Tuning a minibinder against a tRNA methyltransferase

The starting design was a helical minibinder of 63 residues, modelled with its second and fourth helices lying against a tRNA (guanine-N(7)-)-methyltransferase from Bdellovibrionota.

Target sequence: MTDKQTSLPSVPSRLPIQHPDYRYSTSSNPYSNRLEEFSDRVFSDNSTEAHSGQWRSLIPDGKSDPRRELHVEIGCNAGHVVVEWAARNPAHAYIGIDWKFKPIFRAAEKTVKRGIQNLLFLRAHADRIKYMFGPDEIDGLYLYFPDPWPKKAQMKNRFFSEIRLRELAGLIRPGGAFHVKTDHPEYFMAMEEAMRTVLAEADCPWELIELTRDLHAGHPDPRTLTIPDVTLFERLFIKDGIKIQSIRLQKRKA

Starting binder: MEELFESAKSWQKRRYLELFIKFASKSNPKKAEKLKKLFEKGSPDFYDDFMELLEEWAKEEFE

The predicted pose of the binder on its target:
């Protein structure tokens, strides 16, 4: 049974993004080299997978409090929310993840201008999250307004799935949480279906904390909510009368 | 504005364009024209520049 060693190619040039041997290739994006201007707070490509379990020690402010929580925003864009979280909560650590180079550059630029040092950025594909973080490393994970990929052929690109929920359970600390917001009703139905399949499994690590199709229904005037309590586009959705749908899952403590 | 919607590669890009056009056309015609010019350039940075304009506009409009 030695033919696997002699017959397999070493590394195909087009491995799927979730394949364990996938490696990022050089980008022609004008901002790809410019992210090195912020090397103390921005990690790109393969370097985002070199520090799993160790991100708290790499936070620029050098704080080592063992009670320091780590909160991660997937799809942080130019840091509209995660930068404000970091500014308001200097005792805790934050990470923003985004695939696009320019938004990450702008987010890092904001933190320098504002003197914010409890925040890192990962320029990466979110589908590789299981290679970026170690077991129980995350206290809060946030997926706000993910791309719904509404065409049937594109639905395989959706981040929220049964497989993903099982993966994330290993990365989130007991008692930590996974937070989801969307304005897309059909994707939310798919999210609920996937979630309930996983919740029905024996020894499911998740507890359902919140499931709502109108997140702000109990607020006396949700138009008064500001960043970071709502996202930039969440404010626009609220102004347009669009209901926000939300799921919150907690990793069981026992 | 139909061309903007047809060029959008994802539902999120189309949703953001719809919201910007809805609000900018009524209150900030100059920003709506700027967005249209960015789209017509066909820039690979169109979405990122669009998001920057929306951030600026939202700060002006919402507080």
């Amino acid at each position: 049974m030695t033919d696997k060693q002699t017959s397999l190619p070493s590394v195909p040039s087009r491995l799927p993004i979730q394949h364990p041997d996938y490696r990022y290739s050089t980008s022609s994006n004008p901002y790809s080299n410019r992210l090195e201007e912020f090397s103390d707070r921005v990690f790109s490509d393969n370097s985002t997978e070199a520090h799993s379990g160790q991100w708290r020690s790499l936070i620029p402010d050098g704080k080592s409090d063992p009670r320091r929580e780590l909160h991660v925003e997937i799809g942080c864009n130019a840091g509209h929310v995660v930068v404000e979280w970091a500014a308001r909560n200097p005792a805790h650590a934050y990470i923003g993840i985004d695939w696009k180079f320019k938004p990450i550059f702008r987010a890092a630029e904001k933190t320098v201008k504002r003197g914010i040092q409890n925040l890192l950025f990962l320029r990466a594909h979110a589908d590789r999250i299981k290679y970026m973080f170690g077991p129980d490393e995350i206290d809060g994970l946030y997926l706000y307004f993910p791309d719904p990929w509404p065409k049937k052929a594109q639905m395989k690109n959706r981040f929220f799935s049964e497989i993903r929920l099982r993966e994330l359970a290993g990365l989130i600390r007991p008692g930590g949480a996974f937070h989801v917001k969307t304005d897309h009703p059909e994707y939310f139905m798919a999210m609920e279906e996937a979630m309930r399949t996983v919740l029905a499994e024996a020894d499911c690590p998740w507890e359902l904390i919140e499931l709502t199709r109108d997140l702000h229904a109990g607020h006396p005037d949700p138009r008064t909510l500001t960043i970071p309590d709502v996202t930039l586009f969440e404010r626009l959705f609220i102004k347009d009368g669009i209901k926000i749908q939300s799921i919150r899952l907690q990793k069981r403590k026992a | 504005m139909e061309e903007l919607f047809e060029s959008a590669k994802s539902w999120q890009k189309r949703r953001y364009l719809e919201l910007f056009i809805k609000f900018a056309s009524k209150s900030n015609p100059k920003k709506a024209e700027k967005l249209k010019k960015l789209f017509e350039k066909g820039s690979p940075d169109f979405y990122d520049d669009f998001m920057e304009l929306l951030e600026e506009w939202a700060k002006e409009e919402f507080e």

On binder helix 2, Trp11 and Gln12 met the target loop running from Phe145 to Pro150, while Arg15 and Lys22 formed salt bridges with target Asp183 and Asp240. Nonpolar side chains from both helices covered a hydrophobic patch made of target Phe233, Leu236 and Phe237. Acidic residues on helix 4 faced target Lys102, Arg106 and Lys110.

All structures and binding effects here are computed estimates that only experiments could confirm. Each round mutated the incumbent, the best binder so far, and was judged against it.

1. Leu4Ile/Leu54Phe improved predicted binding. On helix 4, Leu54 had rested against target Phe233, and the larger phenylalanine reached target Leu236 as well. Position 4, on helix 1, made no lasting contact in either form. The two mutations came together, so neither could take the credit, and both were carried forward.

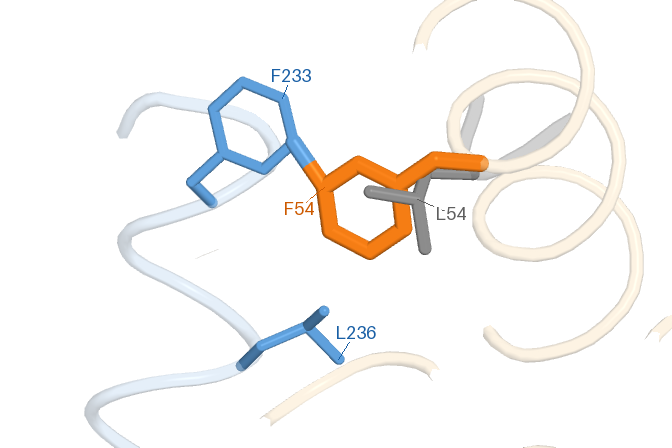
Leu54Phe beside target Phe233 and Leu236, with the old side chain gray, the new one orange and target residues blue. Only one of the repeated predictions is pictured each time, with dashes for its possible hydrogen bonds; the description keeps to bonds found in a majority of the models.

2. Trp57Phe left predicted binding essentially unchanged. The tryptophan on helix 4 had leaned on target Leu236, whereas the smaller ring found no steady partner. That contact therefore seemed to contribute little, and the incumbent stood.

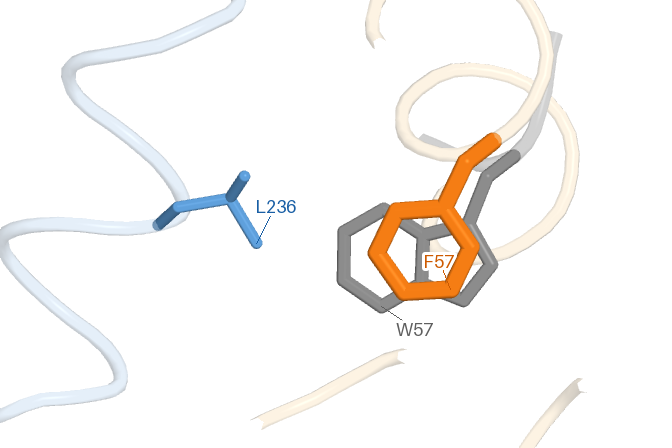
Trp57Phe with target Leu236.

3. Lys22Asn was computed to be strongly unfavorable. Lys22 had lain against target Asp240 and paired with its charge, and the variant could not be placed on the target with confidence. Asparagine is shorter and neutral, so losing the salt bridge was a plausible cause. Lysine stayed.

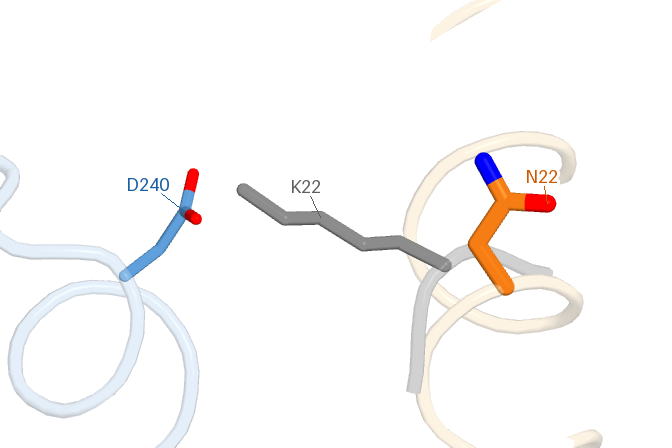
Lys22Asn near target Asp240, with the variant laid onto the earlier design's pose.

4. Ala32Ile was superior by the score and joined the incumbent. Neither side chain at this helix 3 position made steady contact with the target. Elsewhere, binder Arg15 stopped packing against target Phe237, as did binder Asp48 against target Lys102. The contacts did not explain the gain.

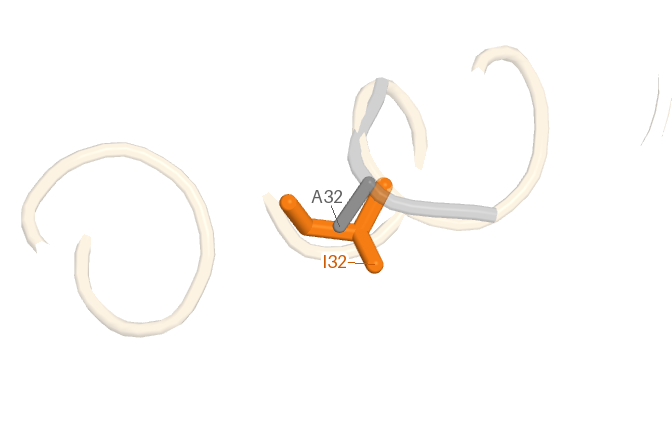
Ala32Ile, with no target residue near enough to draw.

5. With Phe23Gln, predicted binding was reduced. The helix 2 ring had covered target Leu236, Lys239 and Asp240. Glutamine still touched the first two and formed hydrogen bonds to the Leu236 backbone and to Asp240, while binder Glu61 gained a salt bridge to target Lys239. Polar groups must shed water to pair up, and these new bonds apparently did not repay the loss of the aromatic surface. Phe23 was retained.

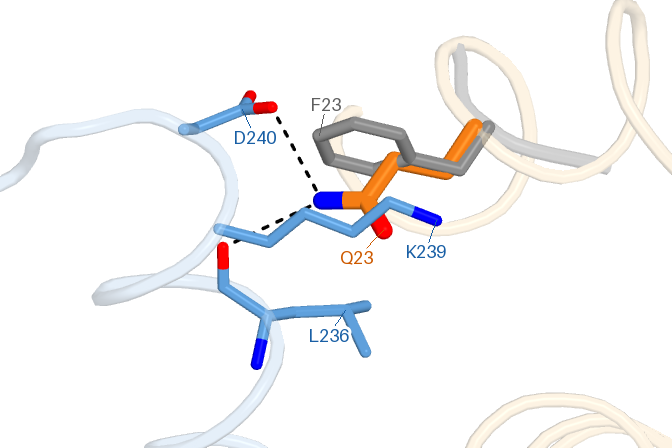
Phe23Gln among target Leu236, Lys239 and Asp240.

6. Leu19Lys/Phe23Tyr scored as inferior and was dropped. On helix 2, Leu19 had nestled against target Leu236, Phe237 and Asp240. Lysine lay along the same patch and formed a salt bridge to Asp240, and tyrosine kept the old ring's contacts while hydrogen bonding to that aspartate. Polar groups may have been costly beside so hydrophobic a surface, though the effects of the two mutations could not be separated.

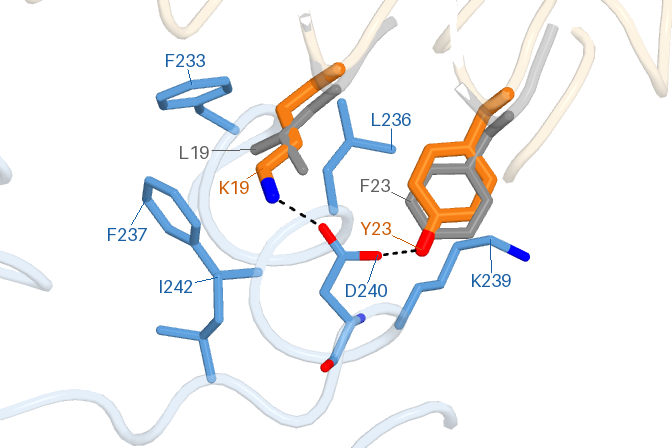
Leu19Lys/Phe23Tyr with target Phe233, Leu236, Phe237, Lys239, Asp240 and Ile242.

7. Phe54Leu, a return to the starting residue, was computed to be favorable and was kept. Phenylalanine had by now been touching target Leu232, Phe233 and Leu236, and leucine held on to the last two, so wider contact did not mean a better fit. This hinted that Leu4Ile had helped in round 1, although the arrival of Ile32 made the comparison imperfect.

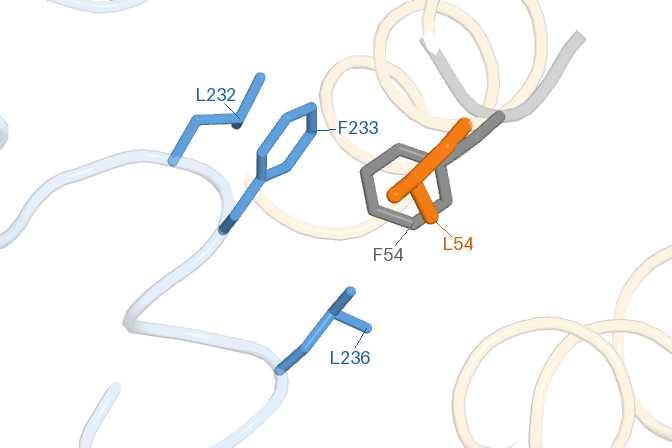
Phe54Leu against target Leu232, Phe233 and Leu236.

8. Trp57Phe, tried again, improved predicted binding and entered the incumbent. Phenylalanine only grazed target Leu236, where tryptophan had packed, and binder Glu61 gained a salt bridge to target Lys239. The smaller ring may have let this end of helix 4 settle differently. The same mutation had been neutral before Ile32 arrived and Leu54 returned, suggesting that its value depended on the surrounding sequence.

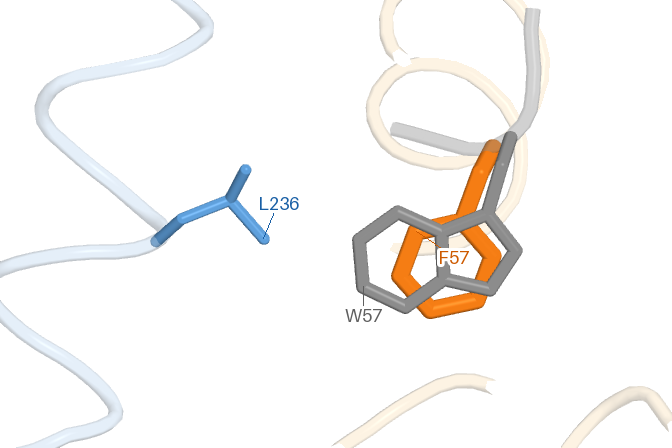
Trp57Phe next to target Leu236.

9. Ala58Arg sharply reduced predicted binding and was rejected. The small methyl group on helix 4 had sat against target Leu232, and with arginine no reliable binding arrangement emerged. A long, charged side chain probably could not be accommodated at this close hydrophobic contact.

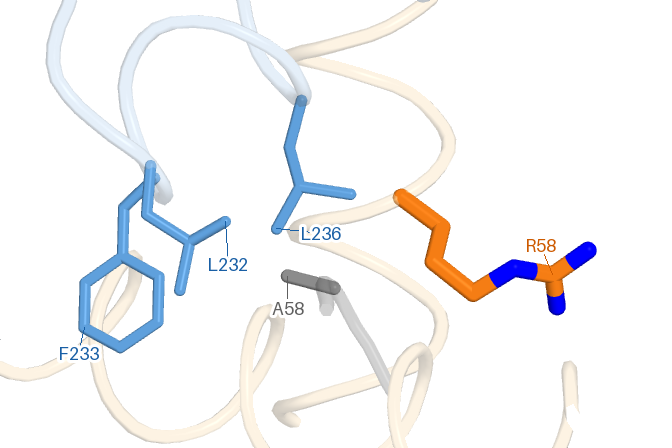
Ala58Arg overlaid on the earlier design's pose, with target Leu232, Phe233 and Leu236.

10. Tyr16Glu/Asp49Thr was far inferior by the score. On helix 2, Tyr16 had contacted target Phe233 and Phe237, but glutamate reached only Phe233. On helix 4, threonine merely brushed target Lys102, and binder Glu52 took over the salt bridge that Asp49 had made there. Binder Gln12 also lost its hydrogen bond to the target Phe145 backbone. Placing an acid against aromatic rings was a likely penalty, but either mutation could have contributed, and neither was kept.

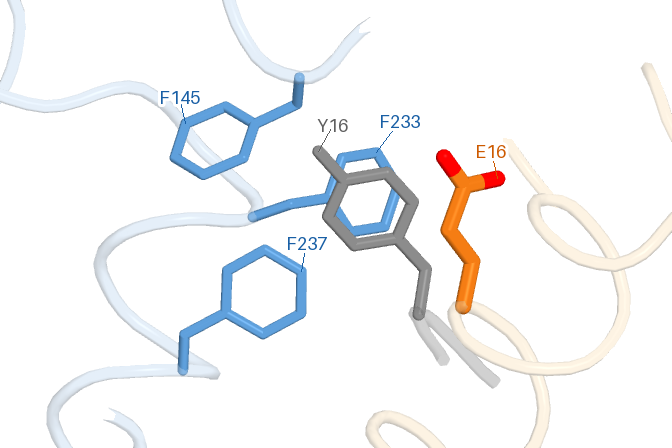
Tyr16Glu with target Phe145, Phe233 and Phe237.

11. Phe5Ile/Gln12Arg was computed to be favorable, and both mutations went forward. In the incumbent, Gln12 had only a hydrogen bond to the backbone of target Phe145. Arginine bonded to the backbones of target Phe145 and Pro146 and formed a salt bridge with target Asp183, while its own backbone bonded to target Asp147. A long, positive hydrogen bond donor seemed well suited to these acidic loops. Position 5 on helix 1 had no steady contact before or after, but its share of the gain remained unknown.

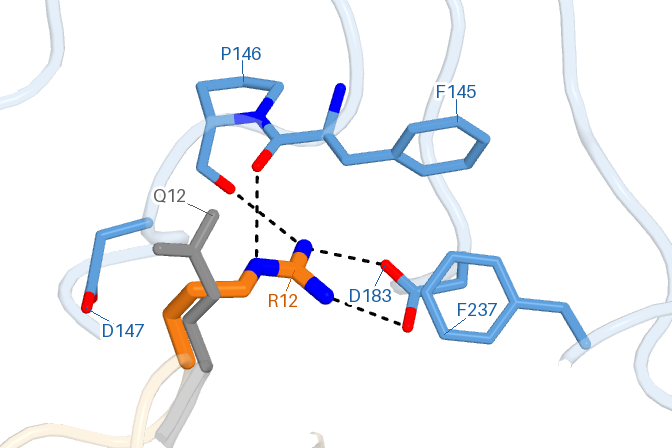
Gln12Arg with target Phe145, Pro146, Asp147, Asp183 and Phe237.

12. After Glu52Leu, predicted binding was about the same. The helix 4 glutamate had formed salt bridges with target Arg106 and Lys110, while leucine simply rested on Arg106. Salt bridges that compete with water often bring little net benefit, which may have been the case here. The incumbent kept Glu52.

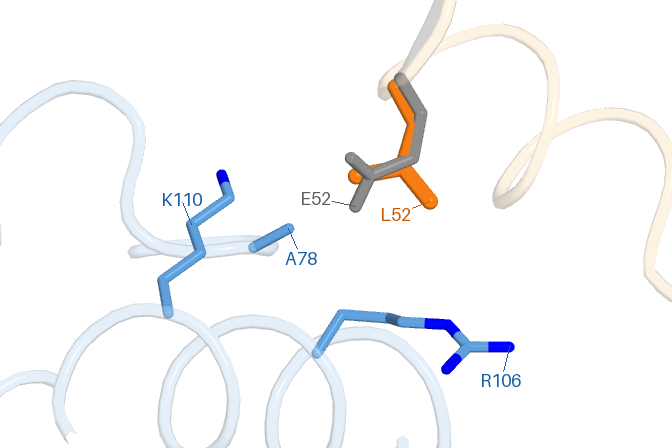
Glu52Leu near target Ala78, Arg106 and Lys110.

13. Glu55Thr was computed to be roughly neutral and was not adopted. Glu55, also on helix 4, had touched target His80, Leu232 and Phe233 and paired with target Lys110. Threonine lost the salt bridge and only skimmed the other residues, so this well-connected position appeared to matter less than its contacts suggested.

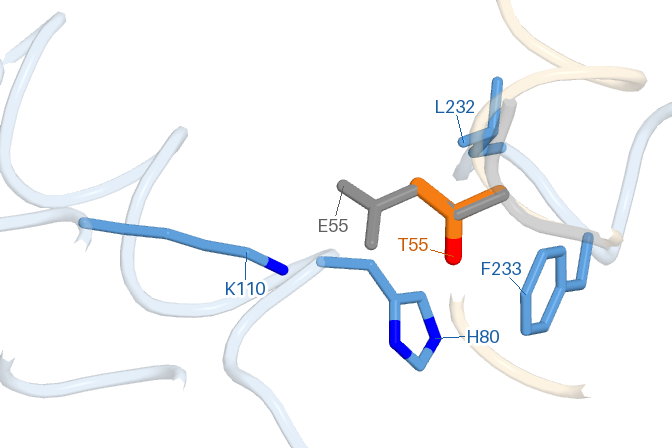
Glu55Thr with target His80, Lys110, Leu232 and Phe233.

14. Trp11Tyr scored about level with the incumbent. At the start of helix 2, tryptophan had spread over target Pro148, Pro150, Asp183 and His184. Tyrosine kept the Pro148 and His184 contacts, lost Pro150 and formed a hydrogen bond to Asp183, perhaps offsetting its smaller ring. Trp11 remained.

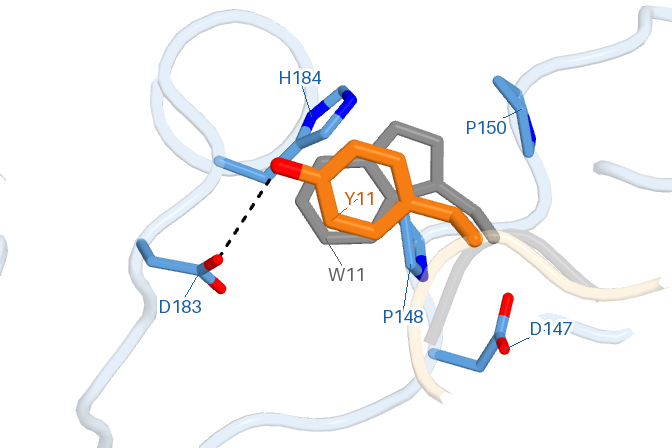
Trp11Tyr beside target Asp147, Pro148, Pro150, Asp183 and His184.

15. Ala24Gly/Glu52Asp made no appreciable difference to predicted binding, so the incumbent stood. Position 24 on helix 2 had no regular target partner either way. The shorter acid at 52 kept the salt bridge to target Arg106 but lost that to Lys110, while binder Asp49 also paired with Arg106. The charged residues here seemed able to rearrange at little cost.

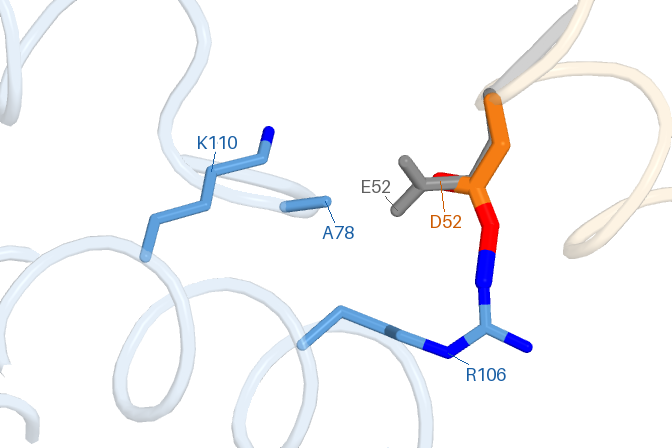
Glu52Asp near target Ala78, Arg106 and Lys110.

The best design overall came from round 11 and carried Leu4Ile/Phe5Ile/Gln12Arg/Ala32Ile/Trp57Phe. Its predicted binding was greatly improved over the start, and its interface was modelled with confidence.

Final binder: MEEIIESAKSWRKRRYLELFIKFASKSNPKKIEKLKKLFEKGSPDFYDDFMELLEEFAKEEFE

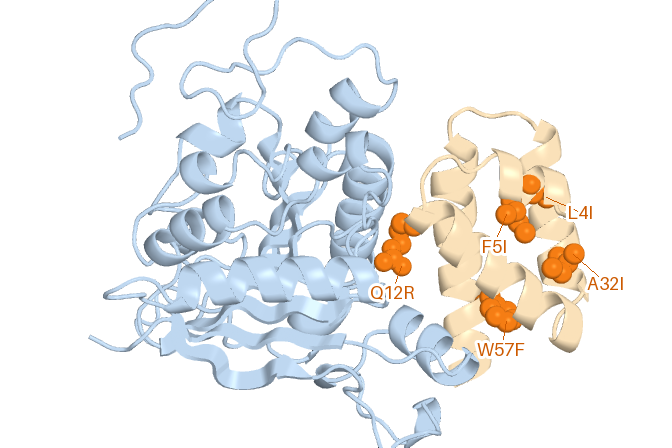
The final complex, with the target pale blue, the binder pale orange and side chains that differ from the start shown as orange spheres.

Against this target, the predictions favored nonpolar cover for the patch at Leu232, Phe233, Leu236 and Phe237, supplied by binder Tyr16, Leu19, Phe23, Met51, Leu54, Ala58 and Phe62. Bigger was not always better: in the later designs, leucine beat phenylalanine at 54 and phenylalanine beat tryptophan at 57. Glutamine at 23 and arginine at 58 were disfavored, as were variants with a charge at 16 or 19, though those were tested only in pairs of mutations.

Around that patch, the predictions favored long, positive side chains facing the target's acids. Binder Lys22 at target Asp240 did not tolerate a change to asparagine, and Arg12, which arrived together with Ile5, joined Arg15 at target Asp183. Either tryptophan or tyrosine served at binder position 11, and the acids at 52 and 55 could each be replaced with little predicted effect. Away from the interface, isoleucine was preferred over alanine at binder position 32, so positions that never touch the target also deserved attention.